Designing a nanobody against a BspA family surface protein

The target was a BspA family leucine-rich repeat surface protein from an uncultured Fibrobacter species.

Target sequence: MNFIDVSKITDMSDLFSDEDLSQFAGDISQWDVSRVADMSRMFENSQFNGDISKWNVSKVTNMWGMFSGSQFTGDLNKWKVSDGTDMEDAFMDSALEKMGKIPKWYKPKEDFFGGEYVPDYTKNMLI

Starting nanobody, numbered sequentially along the chain: QVQLQESGGGLVQAGGSLRLSCAAAGRTSGIRETGWFRQAPGKEREFVGTMKSMGGRTYYADSVKGRFIISRDNAKNTVYLQMNSLKPEDTAVYYCAADVAIPGTADTENYWGQGTQVTVSS

Computed backbone of the complex, before any changes:
């Protein structure tokens, strides 16, 4: 699938999630994602496990649930993710979470209803 | 903006059951979490349980674990609180709340319903 020109795409939200594309296993390592702003739910519940380690994600502002429930096990530690990026639930119930291999840049803001109670999921990332 | 409306409250005998509904309207796609809170007379508002929009993972206060179940119907933009084995100490006004993403930021803001009364008689 590297032959598809995605260089002008700004929104890849839910592209490979839950539906007919959740079983996608094609090679997208050469996709130019440098203009993408929204990758929310992109690999939610996906079987995808191809190499995306070299993607330039520096413009992404929304990674909400990006790998939630995903079987992805690749190494994303070289990604440069801004502190302002919404990364809430990005690895919830993911293979990376279960393996204890969530990327080191993963630092979501604390979730809370008025700051009163909401569990701090970041404390479980090291298990 | 998100608007929330609770329904399903009422009077029930101890040991009975009720199901509350929280119907959401407006920018519902931004809802990251929907929770239930309650406030008894003369007490502070307390957490009951919550459901994450992503994956539907739920969390409950210890006082209600095993008795209360949160579920949802995404087609109706509605989250439910099934309350079983009710006790007089469950008597309260029950509120639903939504934690909603602020577009373009990593921040969220809360929206609250008006509440629905649940009264459990002994």
């Amino acid at each position: 699938m590297n032959f598809i020109d995605v260089s002008k795409i700004t929104d890849m939200s839910d592209l490979f999630s839950d539906e007919d594309l959740s079983q996608f296993a094609g090679d997208i390592s050469q996709w130019d994602v440098s203009r993408v702003a929204d990758m929310s739910r992109m690999f939610e519940n996906s079987q995808f496990n191809g190499d995306i380690s070299k993607w330039n994600v520096s413009k992404v502002t929304n990674m909400w649930g990006m790998f939630s429930g995903s079987q992805f096990t690749g190494d994303l530690n070289k990604w440069k993710v801004s502190d302002g990026t919404d990364m809430e639930d990005a690895f919830m119930d993911s293979a990376l979470e279960k393996m204890g291999k969530i990327p080191k840049w993963y630092k979501p803001k604390e979730d809370f209803f008025g700051g009163e109670y909401v569990p701090d999921y970041t404390k479980n990332m090291l298990i | 903006q998100v608007q929330l409306q609770e329904s399903g409250g009422g009077l029930v005998q101890a040991g009975g059951s009720l199901r509350l509904s929280c119907a959401a309207a407006g920018r519902t796609s931004g809802i990251r979490e929907t929770g239930w809170f309650r406030q008894a007379p003369g007490k502070e508002r307390e957490f009951v349980g919550t459901m994450k929009s992503m994956g539907g993972r739920t969390y409950y206060a210890d006082s209600v674990k095993g008795r209360f179940i949160i579920s949802r119907d995404n087609a109706k933009n509605t989250v439910y609180l099934q309350m079983n084995s009710l006790k007089p100490e469950d008597t309260a006004v029950y509120y639903c709340a939504a934690d909603v993403a602020i577009p373009g930021t990593a921040d969220t803001e809360n929206y609250w319903g008006q509440g629905t009364q649940v009264t459990v008689s002994s």

Every structure and binding outcome here was computed rather than measured.

The first variant carried Glu33Pro and Tyr59Phe, and in their presence predicted binding fell sharply. The binder's Glu33, in CDR1, had rested against target Phe113, close to the like-charged Asp111, while its Tyr59, in CDR2, had grazed target Pro119. The variant could not be placed reliably on the target. Proline may have distorted CDR1, but the substitutions were not tested separately.

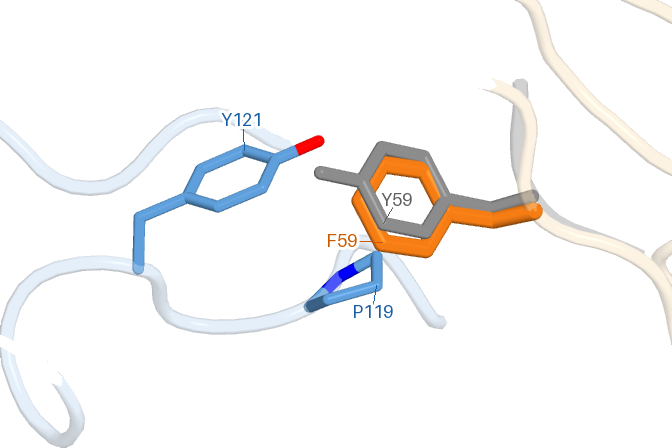
Tyr59Phe overlaid on the earlier pose near target Pro119 and Tyr121, with the old side chain gray, the new one orange and target residues blue. Here and below, any dashes link polar atoms that lie close in one sampled model; the discussion ignores those that don't recur across predictions.

Relative to the current lead, still the starting design, Glu33Lys, Gly35Asp and Lys52Leu made the modelled interaction much weaker. No dependable pose emerged. Binder positions 33 and 35 had lain by target Phe113, and Lys52 in CDR2 had touched target Met92 and formed salt bridges with Glu88 and Asp89. Leucine cannot make such bridges, and a new aspartate may have suited this acidic surface poorly.

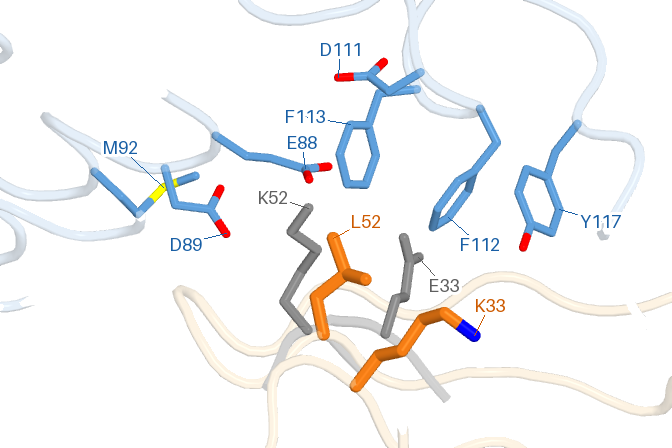
Lys52Leu and Glu33Lys, with target Glu88, Asp89, Met92, Asp111 and Phe113.

The prediction for Gly35Arg in CDR1 with Ala97Val in CDR3 was that binding would stay about the same. Both positions gave up contact with target Phe113, and the binder shifted, setting its Arg35 against target Tyr121. Target Asp89 traded its salt bridge with binder Lys52 for one with Arg57. Gains and losses may have cancelled, and neither substitution was kept.

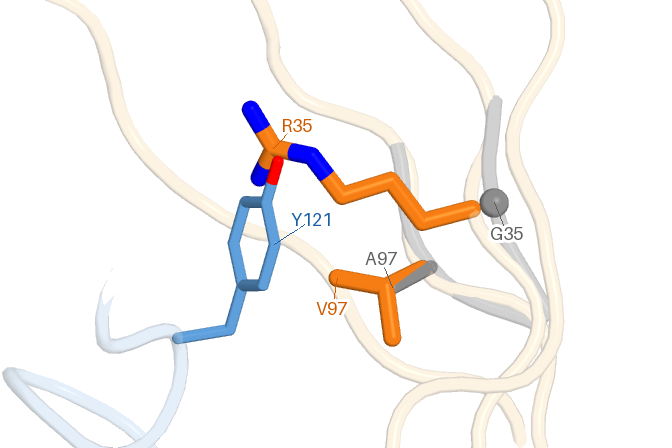
Gly35Arg and Ala97Val with target Tyr121, the old binder overlaid on the new pose.

The Gly30Asp and Ala106Gly variant was also little different from the current lead in computed binding. Position 30 in CDR1 made no lasting contact either way. In CDR3, Ala106 had nestled against target Gly84, Asp86 and Lys109, whereas glycine made a backbone hydrogen bond with Gly84. Binder Trp112 also reached target Phe112. It looked like an even trade, and the starting design stayed.

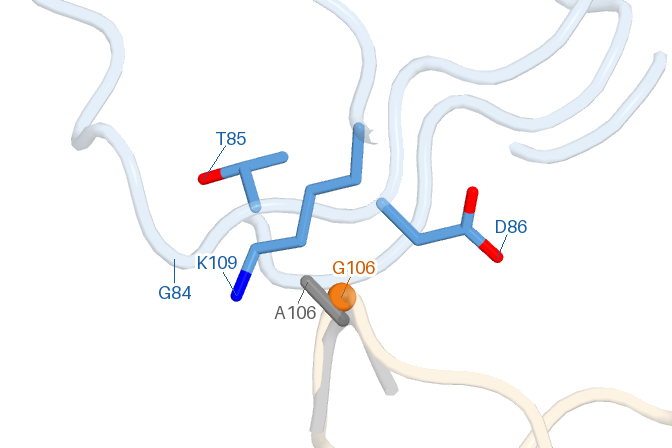
Ala106Gly, with target Gly84, Thr85, Asp86 and Lys109.

With Glu33Arg and Ala106Leu in place, predicted binding improved. The binder's Arg33 kept the contact with target Phe113 and replaced the likely repulsion from Asp111 with salt bridges to Asp111 and Glu88. Its Leu106 touched the same target residues as alanine had, so the charge reversal was the more plausible cause, although it was not tested alone. This variant became the current lead.

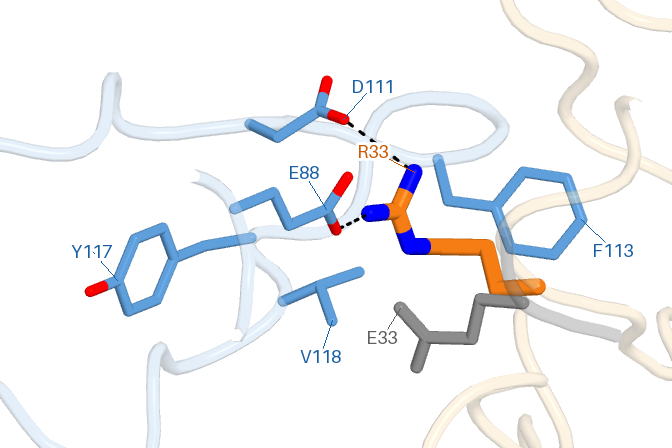
Glu33Arg, with target Glu88, Asp111 and Phe113.

Compared with that lead, Met54Glu and Arg57Tyr in CDR2 made the predicted interaction far weaker. Met54 had been cradled by target Arg41, Glu44, Trp64, Gly65, Ser68, Asp89 and Met92, while binder Arg57 had leaned on Met92 and paired with target Asp93. The variant had no convincing pose. Putting a carboxylate among nonpolar and acidic groups while removing a salt bridge was probably costly.

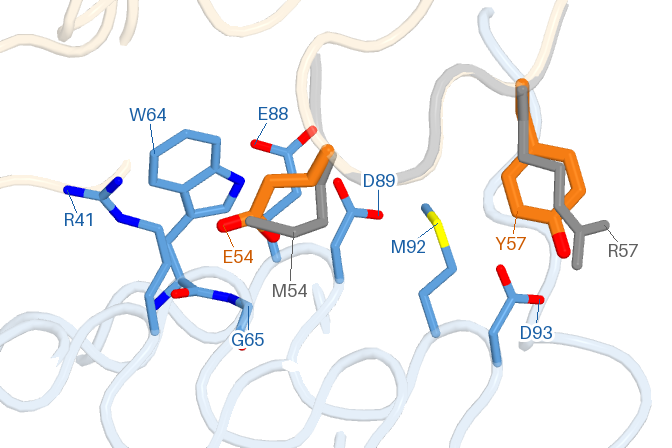
Met54Glu and Arg57Tyr overlaid on the earlier pose, with target Arg41, Trp64, Asp89, Met92 and Asp93.

Arg32Tyr, Gly55Phe and Asp99Glu, one in each CDR, were together predicted to weaken binding greatly. The binder's Arg32 had lain against target Trp64 and bridged to Asp86 and Glu88. Its Gly55 had skimmed target Met92, and its Asp99 had touched target Phe113 near Asp111. The new contacts could not be established, but tyrosine removed a well-placed positive charge, and glutamate would not have relieved any repulsion from Asp111.

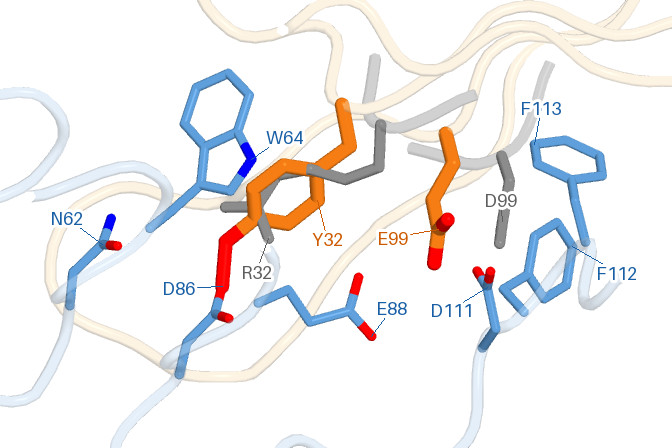
Arg32Tyr and Asp99Glu, with target Trp64, Asp86, Glu88, Asp111 and Phe113.

The Arg32Glu and Tyr59Thr variant was modelled as a much weaker binder than the current lead. It too lacked a trustworthy pose. Glutamate at binder position 32 would face target Asp86 and Glu88, presumably turning attraction into repulsion, and the short threonine may have missed target Pro119, against which the tyrosine had rested.

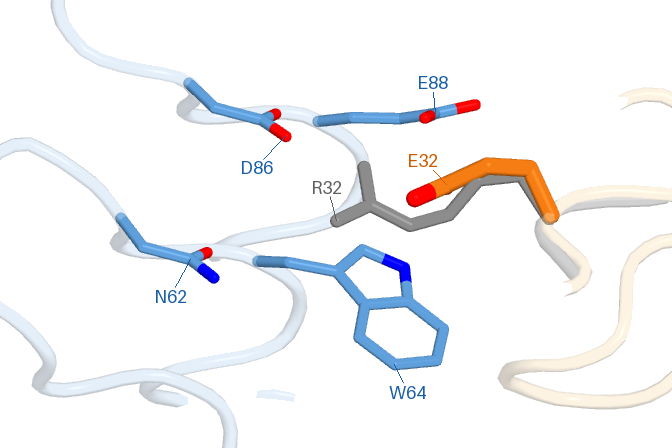
Arg32Glu overlaid on the earlier pose, with target Asn62, Trp64, Asp86 and Glu88.

In the presence of Arg33Leu and Thr50Ser, computed binding was diminished. The binder's Leu33 lost the salt bridges to target Glu88 and Asp111, along with the contact with Phe113. In CDR2, Ser50, a methyl group smaller than threonine, also lost touch with Phe113. Both charge pairing and packing may therefore have contributed to the decline.

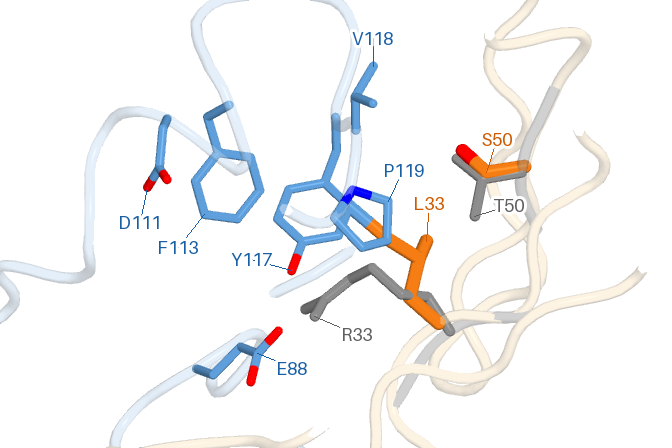
Arg33Leu and Thr50Ser, with target Glu88, Asp111 and Phe113.

Against the current lead, Met54His and Leu106Lys left the modelled interaction far weaker. The binder's His54 kept most of methionine's neighbours and hydrogen-bonded to target Glu44 and Ser68, but lost Asp89. Its Lys106 retained leucine's contacts and added a hydrogen bond to the backbone of target Asp83. Elsewhere, binder Arg32 lost its bridge to target Glu88, and binder Arg57 left target Met92. The contacts did not readily explain so large a drop, though a rigid polar ring may fit less well than flexible methionine.

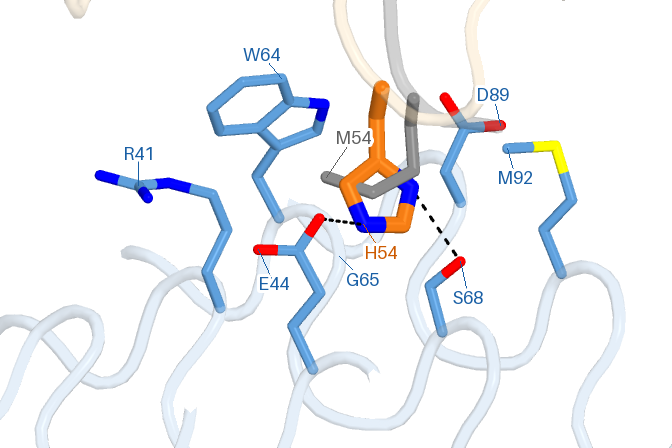
Met54His, with target Glu44, Trp64, Ser68, Asp89 and Met92.

The expectation for Lys52Trp with Ala97Phe was weaker binding. The binder's Trp52 met target Tyr117 instead of Glu88, Asp89 and Met92, and its Phe97 met target Pro119 instead of Phe113. The pose moved, and binder Arg57 let go of target Met92 and Asp93. The new aromatic packing apparently did not repay the lost salt bridges, and the lead was unchanged.

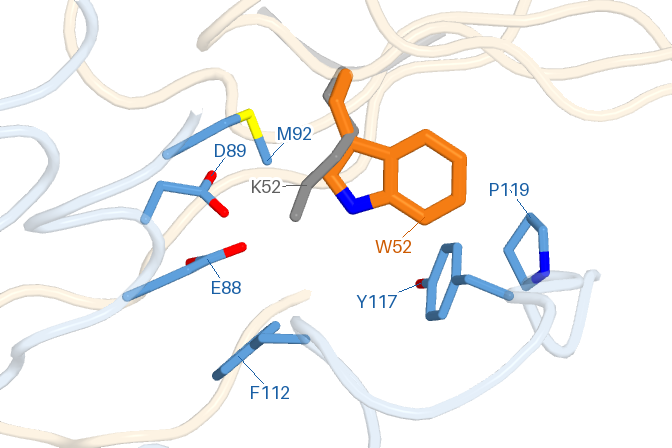
Lys52Trp, with target Glu88, Asp89, Met92 and Tyr117.

The Asp99Arg and Leu106Ala variant was a stronger predicted binder than the current lead. The binder's Arg99 still touched target Phe113, but now formed salt bridges with Glu88 and Asp111, while its Arg32 and Arg33 gave up their bridges to Glu88. The restored Ala106 lost target Asp86, stayed against Gly84 and Lys109, and made a backbone hydrogen bond with Gly84. This became the current lead. It differed from the start only by Glu33Arg and Asp99Arg, so that pair accounted for the net gain.

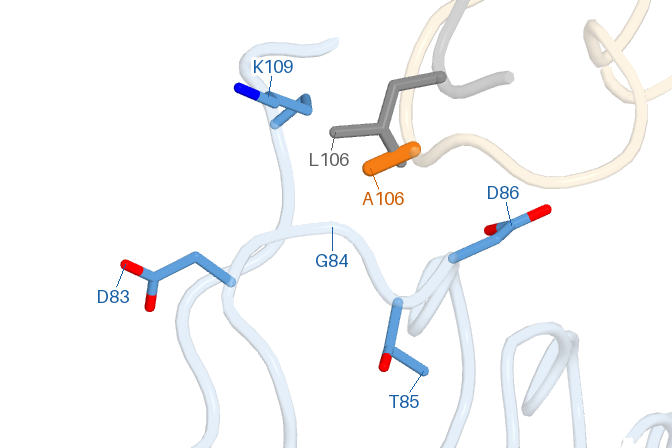
Leu106Ala, with target Gly84, Asp86 and Lys109.

With Arg99Asp and Ala106Gly, predicted binding dropped steeply. The binder shifted, its Asp99 only brushing target Phe113 and its Gly106 only brushing target Asp86. The salt bridges from position 99 and the hydrogen bond to target Gly84 vanished, and binder Arg33 switched from target Asp111 to Glu88. Glycine had been tolerated earlier, which pointed toward the charge reversal, although a more flexible loop may have contributed here.

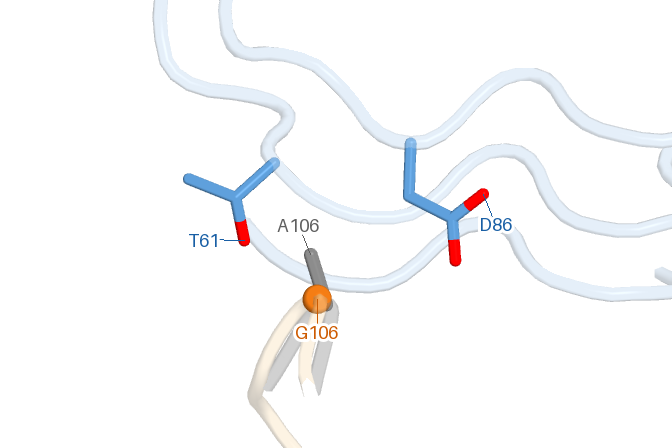
Ala106Gly with target Thr61 and Asp86, the old binder overlaid on the new pose.

Relative to the current lead, Gly30Asp, Gly55Arg and Asn110His made the computed interaction stronger. Where glycine had hardly reached target Met92, the binder's Arg55 lay against it, formed a salt bridge with target Asp93 and hydrogen-bonded to Asn45. In CDR3, His110 turned a glancing contact with target Phe113 into packing against Phe113 and Gly114, with a hydrogen bond to the latter's backbone. Binder Arg57 regained target Met92, while binder Asp30 again found no steady partner. All three substitutions were carried forward.

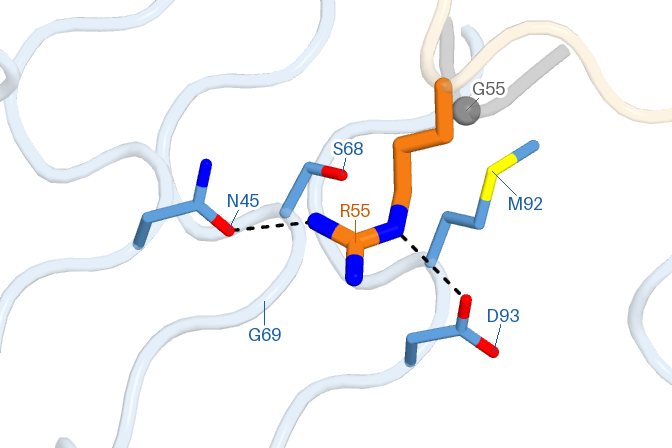
Gly55Arg, with target Asn45, Met92 and Asp93.

Thr50Trp, Arg55Leu and Asp107Gln were predicted to weaken binding severely. The binder's Leu55 touched target Glu44, Ser68, Met92 and Asp93 without arginine's polar bonds. Its Trp50 lost target Phe113, and Gln107 in CDR3 lost a faint contact with target Lys109. As the pose shifted, binder Arg33 also left Phe113, and binder Lys52 lost its bridge to target Glu88. Tryptophan may have been too bulky, but its effect could not be separated from the others.

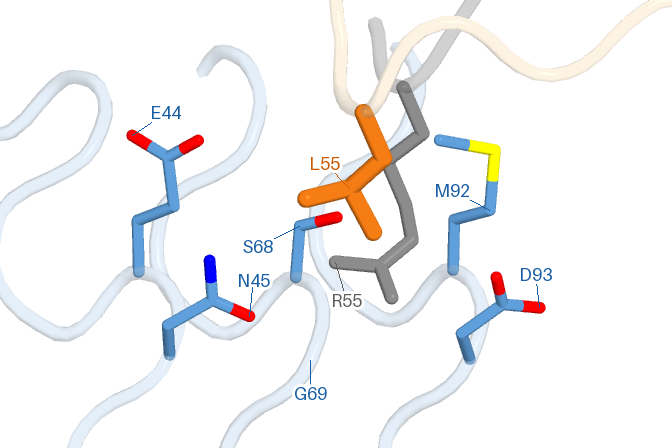
Arg55Leu, with target Glu44, Asn45, Ser68, Met92 and Asp93.

The best design overall carried Gly30Asp, Glu33Arg, Gly55Arg, Asp99Arg and Asn110His. It was predicted to bind far better than the start, with a confidently modelled interface.

Final sequence: QVQLQESGGGLVQAGGSLRLSCAAAGRTSDIRRTGWFRQAPGKEREFVGTMKSMRGRTYYADSVKGRFIISRDNAKNTVYLQMNSLKPEDTAVYYCAARVAIPGTADTEHYWGQGTQVTVSS

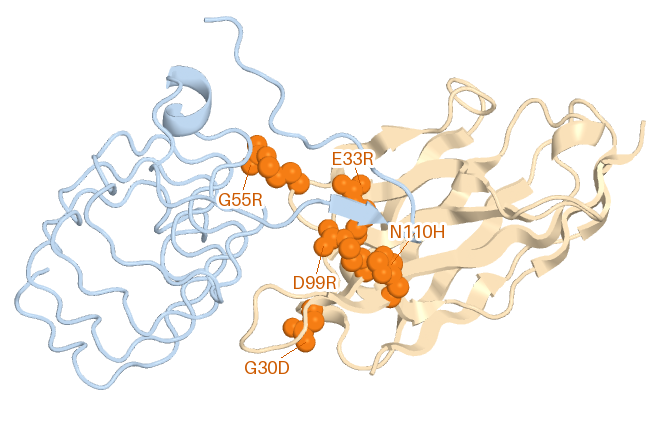
The final complex, with the target pale blue, the binder pale orange and side chains that differ from the start as orange spheres.

Above all, the predictions favored positive side chains facing the target's acids. The binder's Arg32 paired with target Asp86, its Arg33, Lys52 and Arg99 served the target's Glu88, Asp89 and Asp111 cluster, and its Arg55 and Arg57 paired with target Asp93. Placement seemed to matter, since variants adding Arg35 or Lys106 to the binder brought no gain.

They also favored flexible, nonpolar methionine at binder position 54, against target Trp64 and Met92, and close packing around target Phe113. That packing came from the binder's framework Phe37 and Phe47, its compact Thr50 and Ala97, its arginines at 33 and 99, and its hydrogen-bonding His110. Alanine sufficed at binder position 106. With the caution that substitutions were always tested in groups, the predictions argued against acidic residues at binder positions 32, 33, 54 and 99, against removing the salt-bridging arginines or Lys52, and against large aromatic rings at 50, 52 and 97.